The target is the nucleotidyl transferase AbiEii toxin (Type IV TA system) from Oribacterium sp. KHPX15.

Target sequence: MDLGVHNKLDIEQDEFCFDIAYDDEGASLLINSNEQMIAEKLKSLLRFGTLSSRYKDIFDIYYLSHHVNKSTMKKCFKTFIFDDPKMREKDLNGILRRLEMIFKDKLYVSHLNSNEVNWLEEDVDTVLSGIIAFIKKS

Starting antibody Fv, with heavy (HC) and light (LC) chains each numbered sequentially: VH: EVQLVESGGGLVQPGGSLRLSCAASGFTYSVYSDHWVRQAPGKGLEWVAYIISIFGLTYYADSVKGRFTISADTSKNTAYLQMNSLRAEDTAVYYCARLVVDPDNPFIVREYWGQGTLVTVSS VL: DIQMTQSPSSLSASVGDRVTITCRASQSILRPLAWYQQKPGKAPKLLIYSASRLQSGVPSRFSGSRSGTDFTLTISSLQPEDFATYYCQQNYNGSRTFGQGTKVEIK

Here is the predicted structure of the unmutated complex.
Amino acid sequence: MDLGVHNKLDIEQDEFCFDIAYDDEGASLLINSNEQMIAEKLKSLLRFGTLSSRYKDIFDIYYLSHHVNKSTMKKCFKTFIFDDPKMREKDLNGILRRLEMIFKDKLYVSHLNSNEVNWLEEDVDTVLSGIIAFIKKS
Amino acid sequence: EVQLVESGGGLVQPGGSLRLSCAASGFTYSVYSDHWVRQAPGKGLEWVAYIISIFGLTYYADSVKGRFTISADTSKNTAYLQMNSLRAEDTAVYYCARLVVDPDNPFIVREYWGQGTLVTVSS
Amino acid sequence: DIQMTQSPSSLSASVGDRVTITCRASQSILRPLAWYQQKPGKAPKLLIYSASRLQSGVPSRFSGSRSGTDFTLTISSLQPEDFATYYCQQNYNGSRTFGQGTKVEIK
Repeated sequence: MDLGVHNKLDIEQDEFCFDIAYDDEGASLLINSNEQMIAEKLKSLLRFGTLSSRYKDIFDIYYLSHHVNKSTMKKCFKTFIFDDPKMREKDLNGILRRLEMIFKDKLYVSHLNSNEVNWLEEDVDTVLSGIIAFIKKS
Repeated sequence: EVQLVESGGGLVQPGGSLRLSCAASGFTYSVYSDHWVRQAPGKGLEWVAYIISIFGLTYYADSVKGRFTISADTSKNTAYLQMNSLRAEDTAVYYCARLVVDPDNPFIVREYWGQGTLVTVSS
Repeated sequence: DIQMTQSPSSLSASVGDRVTITCRASQSILRPLAWYQQKPGKAPKLLIYSASRLQSGVPSRFSGSRSGTDFTLTISSLQPEDFATYYCQQNYNGSRTFGQGTKVEIK
């Protein structure tokens, strides 16, 4: 808040208004839910691995993970990752194995230490460890 | 009960080697890092090395790079500090610490500390 | 390594006094700065992390703040149990370094 921290990354909210589906579960996922945003950002990271340049997404995932409904998060992982035929990760353990490989790459991790991407201004090792812990408890 | 116990300290001559161990017990957390912090007699604190075992990421203070190696054996729940080419200025109490991420809240980090082990480097 | 310059090196204060200790980083470190308390013969105890966040179980008389590369620990009303040496410690970019320490003596 007092450090220019973005809450829920509202820049994409208007673009989602027209894509709302009419199923009951789709209605519960309306308007850039935290769980949907986490799943989509994580999907992008998993697809590109250490070649990803979306460094801000790391901090977005960490921030948003504090404010999720467990049941909804599970549905979003299933919908956006496990059920996508283009994705290699078919369960949480698949996600964890991939993230552990990405997060041990020192060059990739070094990019996370700029003011421009670390908008949370938190210790990067804490952020990466927190993401792993979040996925393990999901 | 969570406990960290250091061992391996003692008297060694300059140029010698010691291996410190930090044995952890009572921990149920799977995401953590192990750290060594030293304090020379009458002096301040120095963060010497740490390892985040799940990632294999390590850090070494400039004062010990090339001489000290941190490692972990997760099956024994033990971290090690191999200290080679010891110098008089390495004389200190060596504390181990474990920083754990709370499994229920990833924003909470808990710190656990041992009581320290004395290393004396003297002729 | 990033240098942390801590001041003062020591101070004497009475119970109830407001005490302020400062650290300056040799470069920008964002918010990853901690404050530790250490009593003689004991391991350090974490008080403040991420510049201003109070660790669980630490009394609310302790607070931290940041202005650029300057960081401050404040004890709003010093208590007899606050006799100790205080260290700042940066944990930016995988590096960890302590300031020199400030010994707080109770009159």

All structures and binding outcomes here are computed predictions, not measurements.

Problem: LC Ser50 hydrogen-bonds to the target's Glu122. Does LC S50T weaken the interaction?

Solution: No, the predicted interaction is essentially unaffected. Threonine also has a hydroxyl and keeps the bond, although LC Arg31 loses its salt bridge to target Glu122 and its hydrogen bond to the Leu120 backbone. We keep the starting design.

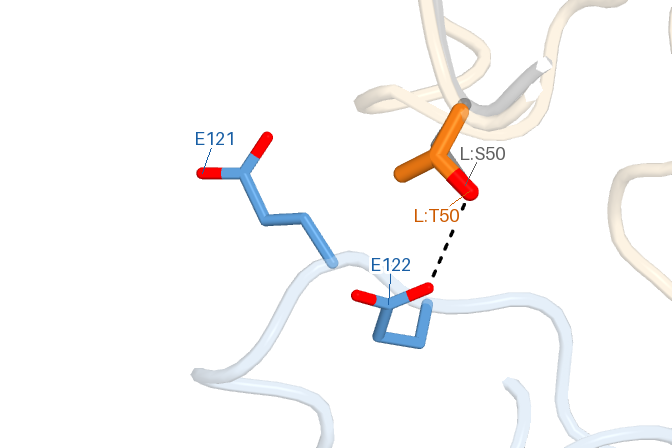
LC S50T near Glu121 and Glu122, with the old side chain in gray, the new in orange and target residues in blue. Only one of the repeated predictions is pictured each time, with dashes for its possible hydrogen bonds; the text follows the consensus of the predictions, so the two can differ.

Problem: HC Ile52 rests against target Asp125, and HC Phe107 against Tyr62 and His66. Is HC I52L with HC F107L a stronger binder, a weaker binder, or no change?

Solution: A much weaker binder, by prediction, so we discard it. Both leucines keep those partners, but HC Val101 loses target Ser129 and Ala133, and HC Phe55 loses Lys104. Altered side-chain shape may unsettle neighboring contacts, though we cannot say which mutation is responsible.

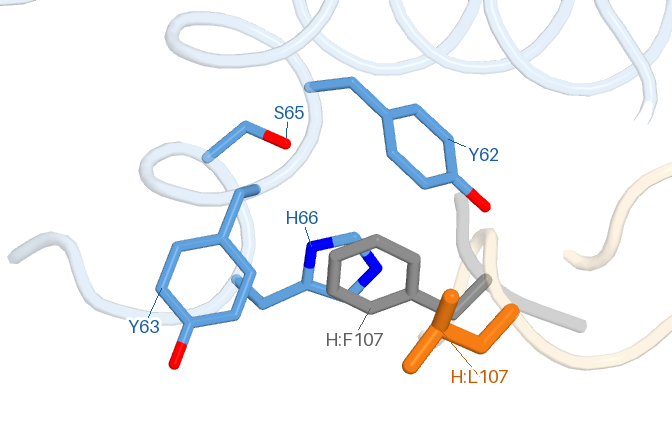
HC F107L beside target Tyr62, Tyr63, Ser65 and His66.

Problem: HC Thr58 grazes target Lys106. LC Arg31 touches Glu121, hydrogen-bonds to the Leu120 backbone and forms a salt bridge with Glu122. Does HC T58I with LC R31L bind more tightly than the best design so far?

Solution: No; predicted binding is far weaker, and the antibody cannot be placed reliably. Leucine offers this acidic loop neither charge nor side-chain hydrogen bonds, a plausible cost, but T58I may contribute. Both are dropped.

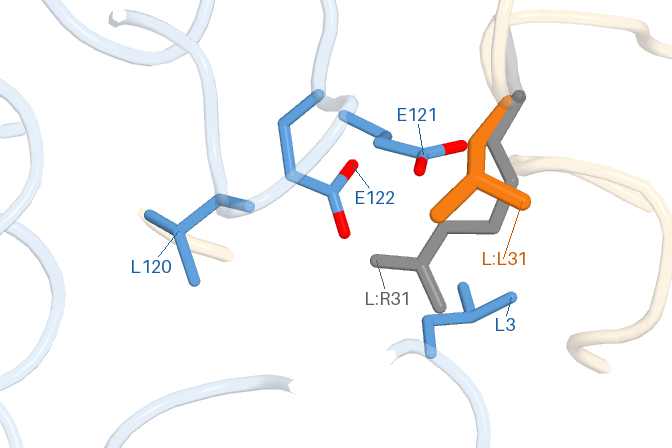
LC R31L, laid onto the earlier pose, near target Leu120, Glu121 and Glu122.

Problem: LC Leu30 lies against target Asn115, Asn118 and Glu121, next to LC Arg31 and its contacts with Leu120, Glu121 and Glu122. Should LC L30F with LC R31L be avoided?

Solution: Yes, predicted binding drops sharply, again without a dependable pose. Two failures now share R31L, which casts suspicion on it without isolating it; phenylalanine could also crowd the loop.

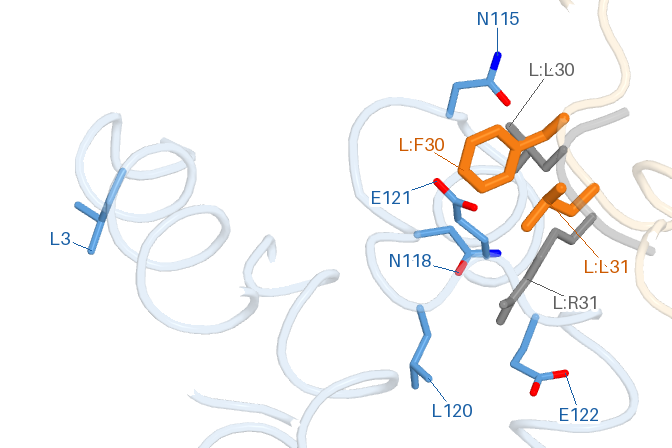
LC L30F and R31L near target Asn115, Asn118, Leu120, Glu121 and Glu122.

Problem: LC Pro32 contacts target Glu122 and Asp123. Would LC P32V be preferred over the best design so far?

Solution: Yes, it is predicted to bind better, and we carry it forward. Valine keeps both contacts. The HC Thr58 backbone gains a hydrogen bond to target Lys106 and LC Tyr92 settles against Asn113, although LC Arg31 loses its salt bridge. Perhaps valine fills a similar space while freeing the backbone from proline's ring.

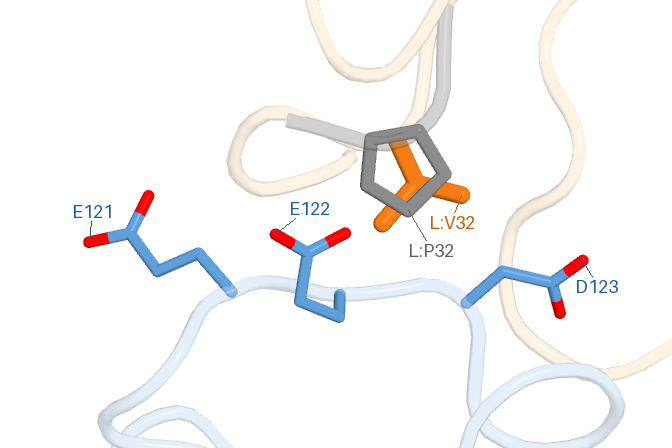
LC P32V beside target Glu121, Glu122 and Asp123.

Problem: HC Phe55 nestles among target Glu100, Phe103, Lys104, Leu128 and Ile132, while LC Leu30 meets Asn115, Asn118 and Glu121. What consequence does HC F55Y with LC L30Q have?

Solution: Predicted binding becomes far weaker, with no trustworthy pose, and we keep neither. Tyrosine may push a hydroxyl into a largely hydrophobic pocket, or glutamine may fit the loop less snugly than leucine.

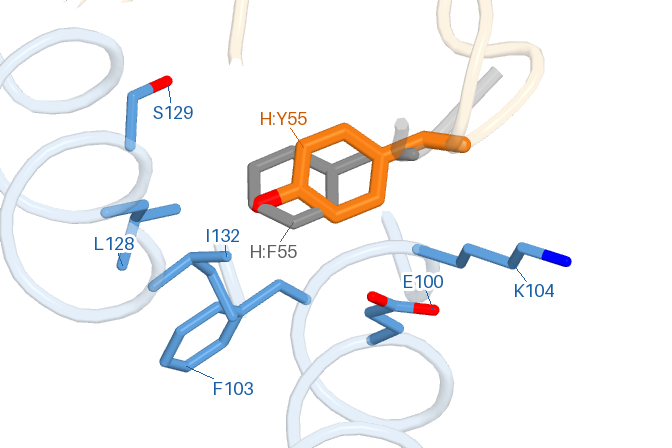
HC F55Y, laid onto the earlier pose, among target Glu100, Phe103, Lys104, Leu128 and Ile132.

Problem: HC Phe55 occupies that same pocket, and LC Val32 touches target Glu122 and Asp123. Does HC F55L with LC V32A weaken the interaction?

Solution: Yes, the predicted interaction weakens greatly and the pose is uncertain, so both are dropped. Each side chain shrinks and could leave a gap, but their effects cannot be separated.

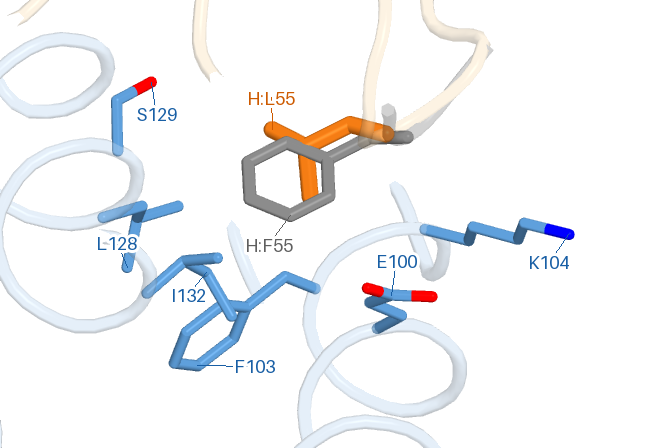
HC F55L, laid onto the earlier pose, near target Phe103, Leu128 and Ile132.

Problem: HC Phe55 reaches target Glu100, Phe103, Lys104, Leu128 and Ile132, and HC Phe107 now lies against Tyr62, Ser65 and His66. Where does HC F55I with HC F107Y belong: stronger binder, weaker binder, or no change?

Solution: No appreciable predicted change, so the best design so far stands. Ile55 retains only Phe103 and Lys104, but HC Ile54 reaches Ile132. Tyr107 keeps Tyr62 and His66, adding a backbone hydrogen bond with the latter, and HC Pro106 forms one with Tyr62. Such gains may offset the losses. A ring at position 55 is evidently not indispensable.

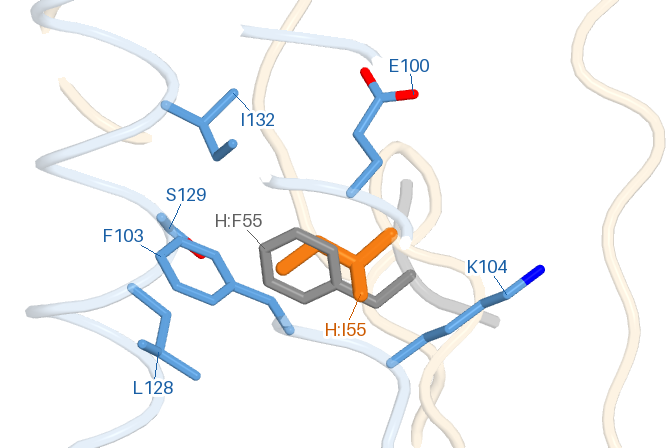
HC F55I near target Phe103, Lys104, Leu128 and Ile132.

Problem: HC Tyr50 hydrogen-bonds to target Asp125, and LC Asn93 touches and hydrogen-bonds to Asn113. Does HC Y50N with LC N93V bind more tightly than the best design so far?

Solution: No; predicted binding is much weaker, and we discard the pair. Both new residues only brush their partners, and HC Val101 loses target Ser129 and Ala133. Asparagine is probably too short to replace tyrosine, and valine's side chain cannot hydrogen-bond; either loss could matter.

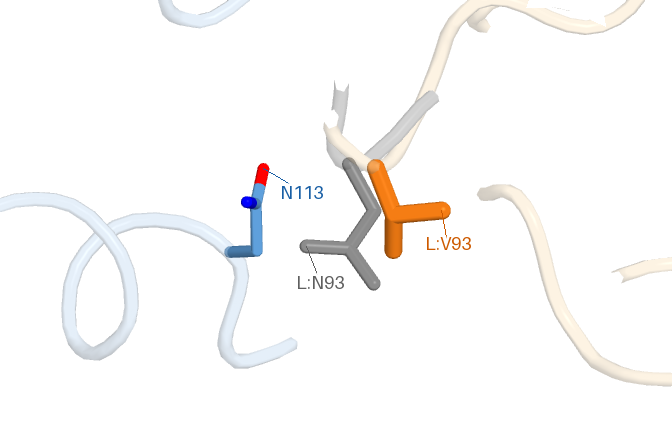
LC N93V beside target Asn113.

Problem: HC Pro103 only skims target Lys137, as LC Asn91 does Asp123. Should HC P103A with LC N91R be avoided?

Solution: No, it boosts predicted binding, and both mutations stay. Their own contacts remain marginal. Elsewhere, HC Tyr29 takes over from HC Ser30 in hydrogen-bonding to target Lys136, and HC Val31 reaches Ile132. Arginine may suit the acidic surroundings and alanine may relax its loop, but the local contacts do not explain the gain.

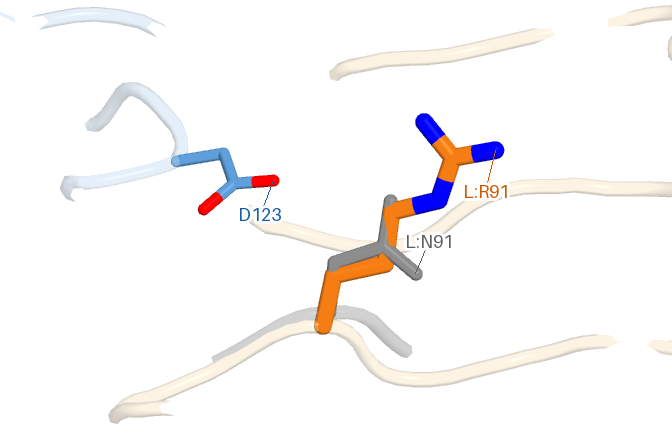
LC N91R near target Asp123.

Problem: HC Ile108 has no consistent target contact, while LC Tyr92 leans on target Asn113 and hydrogen-bonds to its backbone. Would HC I108T with LC Y92L be preferred over the best design so far?

Solution: Yes, it is expected to bind better, and we adopt both. Leu92 still touches Asn113 without the hydrogen bond, and Thr108 stays clear of the target. HC Asp104 trades a backbone hydrogen bond with target Lys137 for a salt bridge. HC Phe107 gains a backbone hydrogen bond with Tyr62 and cedes His66 to HC Pro106, which leaves Gly130. The benefit may come from this resettling of the third HC loop, though neither mutation can claim it alone.

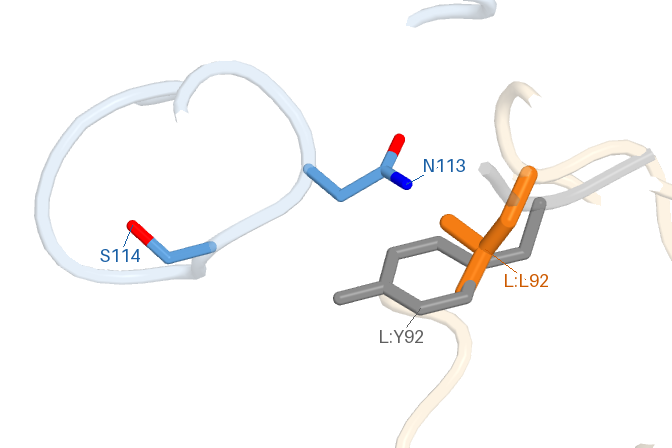
LC Y92L beside target Asn113 and Ser114.

Problem: HC Leu57 sits against target Lys104 and Lys106. What consequence does HC L57F have?

Solution: Predicted binding becomes weaker, so leucine stays. Phe57 touches only Lys106, HC Tyr59 loses that lysine, and LC Asn93 loses target Val124 and its hydrogen bond to Asp125. The larger ring probably fits less well along the lysines' hydrocarbon stems and displaces its neighbors.

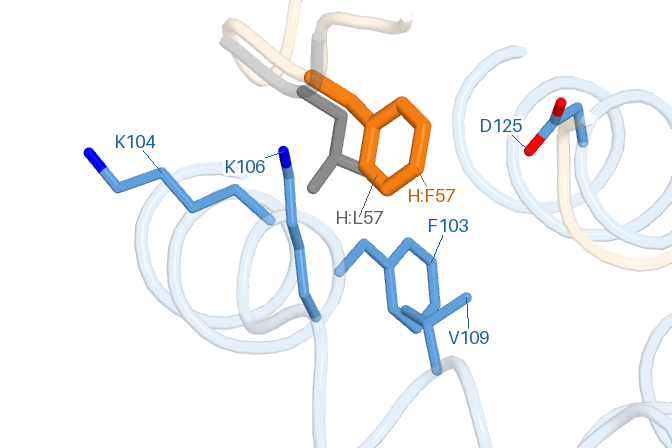
HC L57F near target Phe103, Lys104, Lys106 and Val109.

Problem: HC Asp104 forms a salt bridge with target Lys137, and LC Leu30 contacts Ser114, Asn115, Asn118 and Glu121. Does HC D104K with LC L30I weaken the interaction?

Solution: Yes, it weakens the predicted interaction, and we keep neither. The new lysine hardly meets target Lys137, Ile30 loses Ser114, and LC Val32 loses Glu122. Replacing an attraction with like charges is a plausible cause, but the looser LC fit may also count.

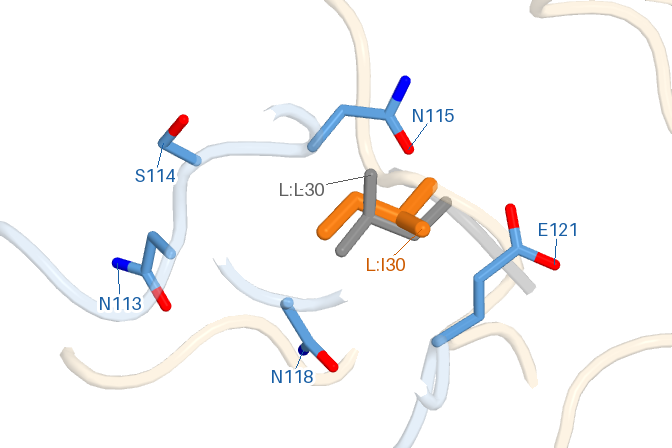
LC L30I near target Ser114, Asn115, Asn118 and Glu121.

Problem: HC Tyr29 rests on target Lys136, and HC Ile54 on Glu100. Is HC Y29D with HC I54E a stronger binder, a weaker binder, or no change?

Solution: Essentially no predicted change, and the pair is not adopted. Asp29 loses steady contact. Glu54 reaches target Ile132 and forms a salt bridge with Lys136, but sits close to the like-charged Glu100. Attraction, repulsion and the lost tyrosine contact may roughly cancel.

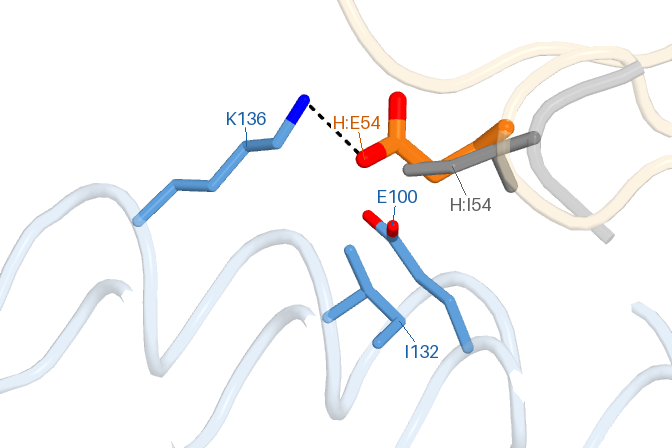
HC I54E among target Glu100, Ile132 and Lys136.

Problem: LC Arg96 makes salt bridges with target Asp123 and Asp125. Does LC R96K bind more tightly than the best design so far?

Solution: No, predicted binding is essentially unchanged, and arginine stays. Lysine preserves both bridges, suggesting that positive charge matters more here than the group carrying it.

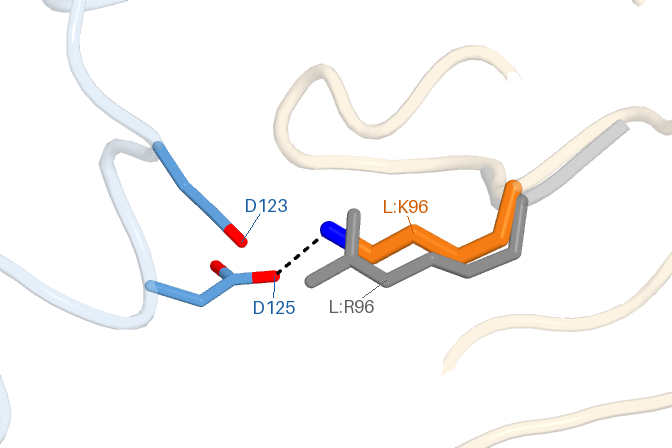
LC R96K beside target Asp123 and Asp125.

Problem: HC Tyr50 touches and hydrogen-bonds to target Asp125, and LC Val32 contacts Glu122 and Asp123. Should HC Y50L with LC V32F be avoided?

Solution: Yes, predicted binding drops steeply, and no reliable pose emerges. Leucine cannot supply tyrosine's hydrogen bond, and phenylalanine may overfill a space that accepts proline or valine. Either could account for it.

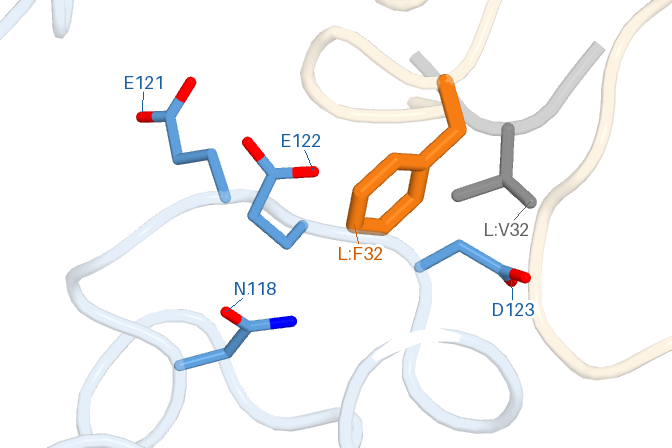
LC V32F near target Asn118, Glu121, Glu122 and Asp123.

The best design overall comes from step 11 and carries HC P103A and I108T with LC P32V, N91R and Y92L. It is predicted to bind far better than the start, with a confidently modelled interface.

Final sequence: VH: EVQLVESGGGLVQPGGSLRLSCAASGFTYSVYSDHWVRQAPGKGLEWVAYIISIFGLTYYADSVKGRFTISADTSKNTAYLQMNSLRAEDTAVYYCARLVVDADNPFTVREYWGQGTLVTVSS VL: DIQMTQSPSSLSASVGDRVTITCRASQSILRVLAWYQQKPGKAPKLLIYSASRLQSGVPSRFSGSRSGTDFTLTISSLQPEDFATYYCQQRLNGSRTFGQGTKVEIK

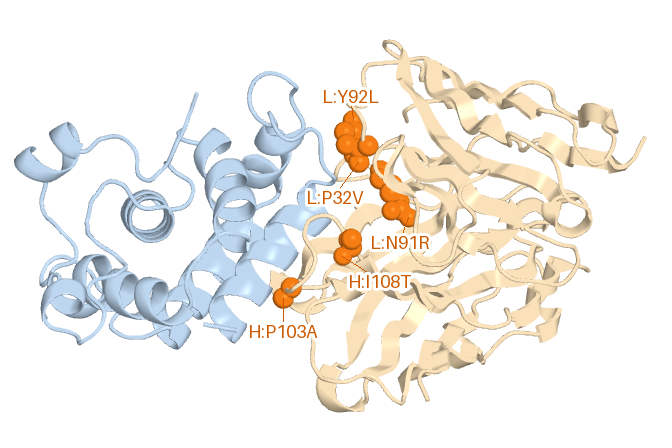
The final complex, with the target pale blue, the binder pale orange and the mutated side chains as orange spheres.

What, then, does this target want? Along its acidic stretch, the predictions favor positive charges and hydrogen-bond donors: LC Arg31, Arg53 and Arg66 facing Glu121 and Glu122, arginine or lysine at LC 96 for Asp123 and Asp125, serine or threonine at LC 50 for Glu122, and HC Tyr50 and LC Asn93 for Asp125. At target Lys137, they favor the negative charge of HC Asp104.

Elsewhere they favor hydrophobic side chains of the appropriate shape: HC Phe55 among target Phe103, Leu128 and Ile132, HC Leu57 along Lys104 and Lys106, an aromatic at HC 107 against Tyr62, and LC Leu30, Val32 and Leu92 against the region from Asn113 to Asp123.

The predictions argue against phenylalanine at HC 57. They also caution against removing LC Arg31 or HC Tyr50, reversing the charge at HC 104, replacing LC Leu30, or making LC 32 much smaller or larger, although each of those warnings rests on paired mutations.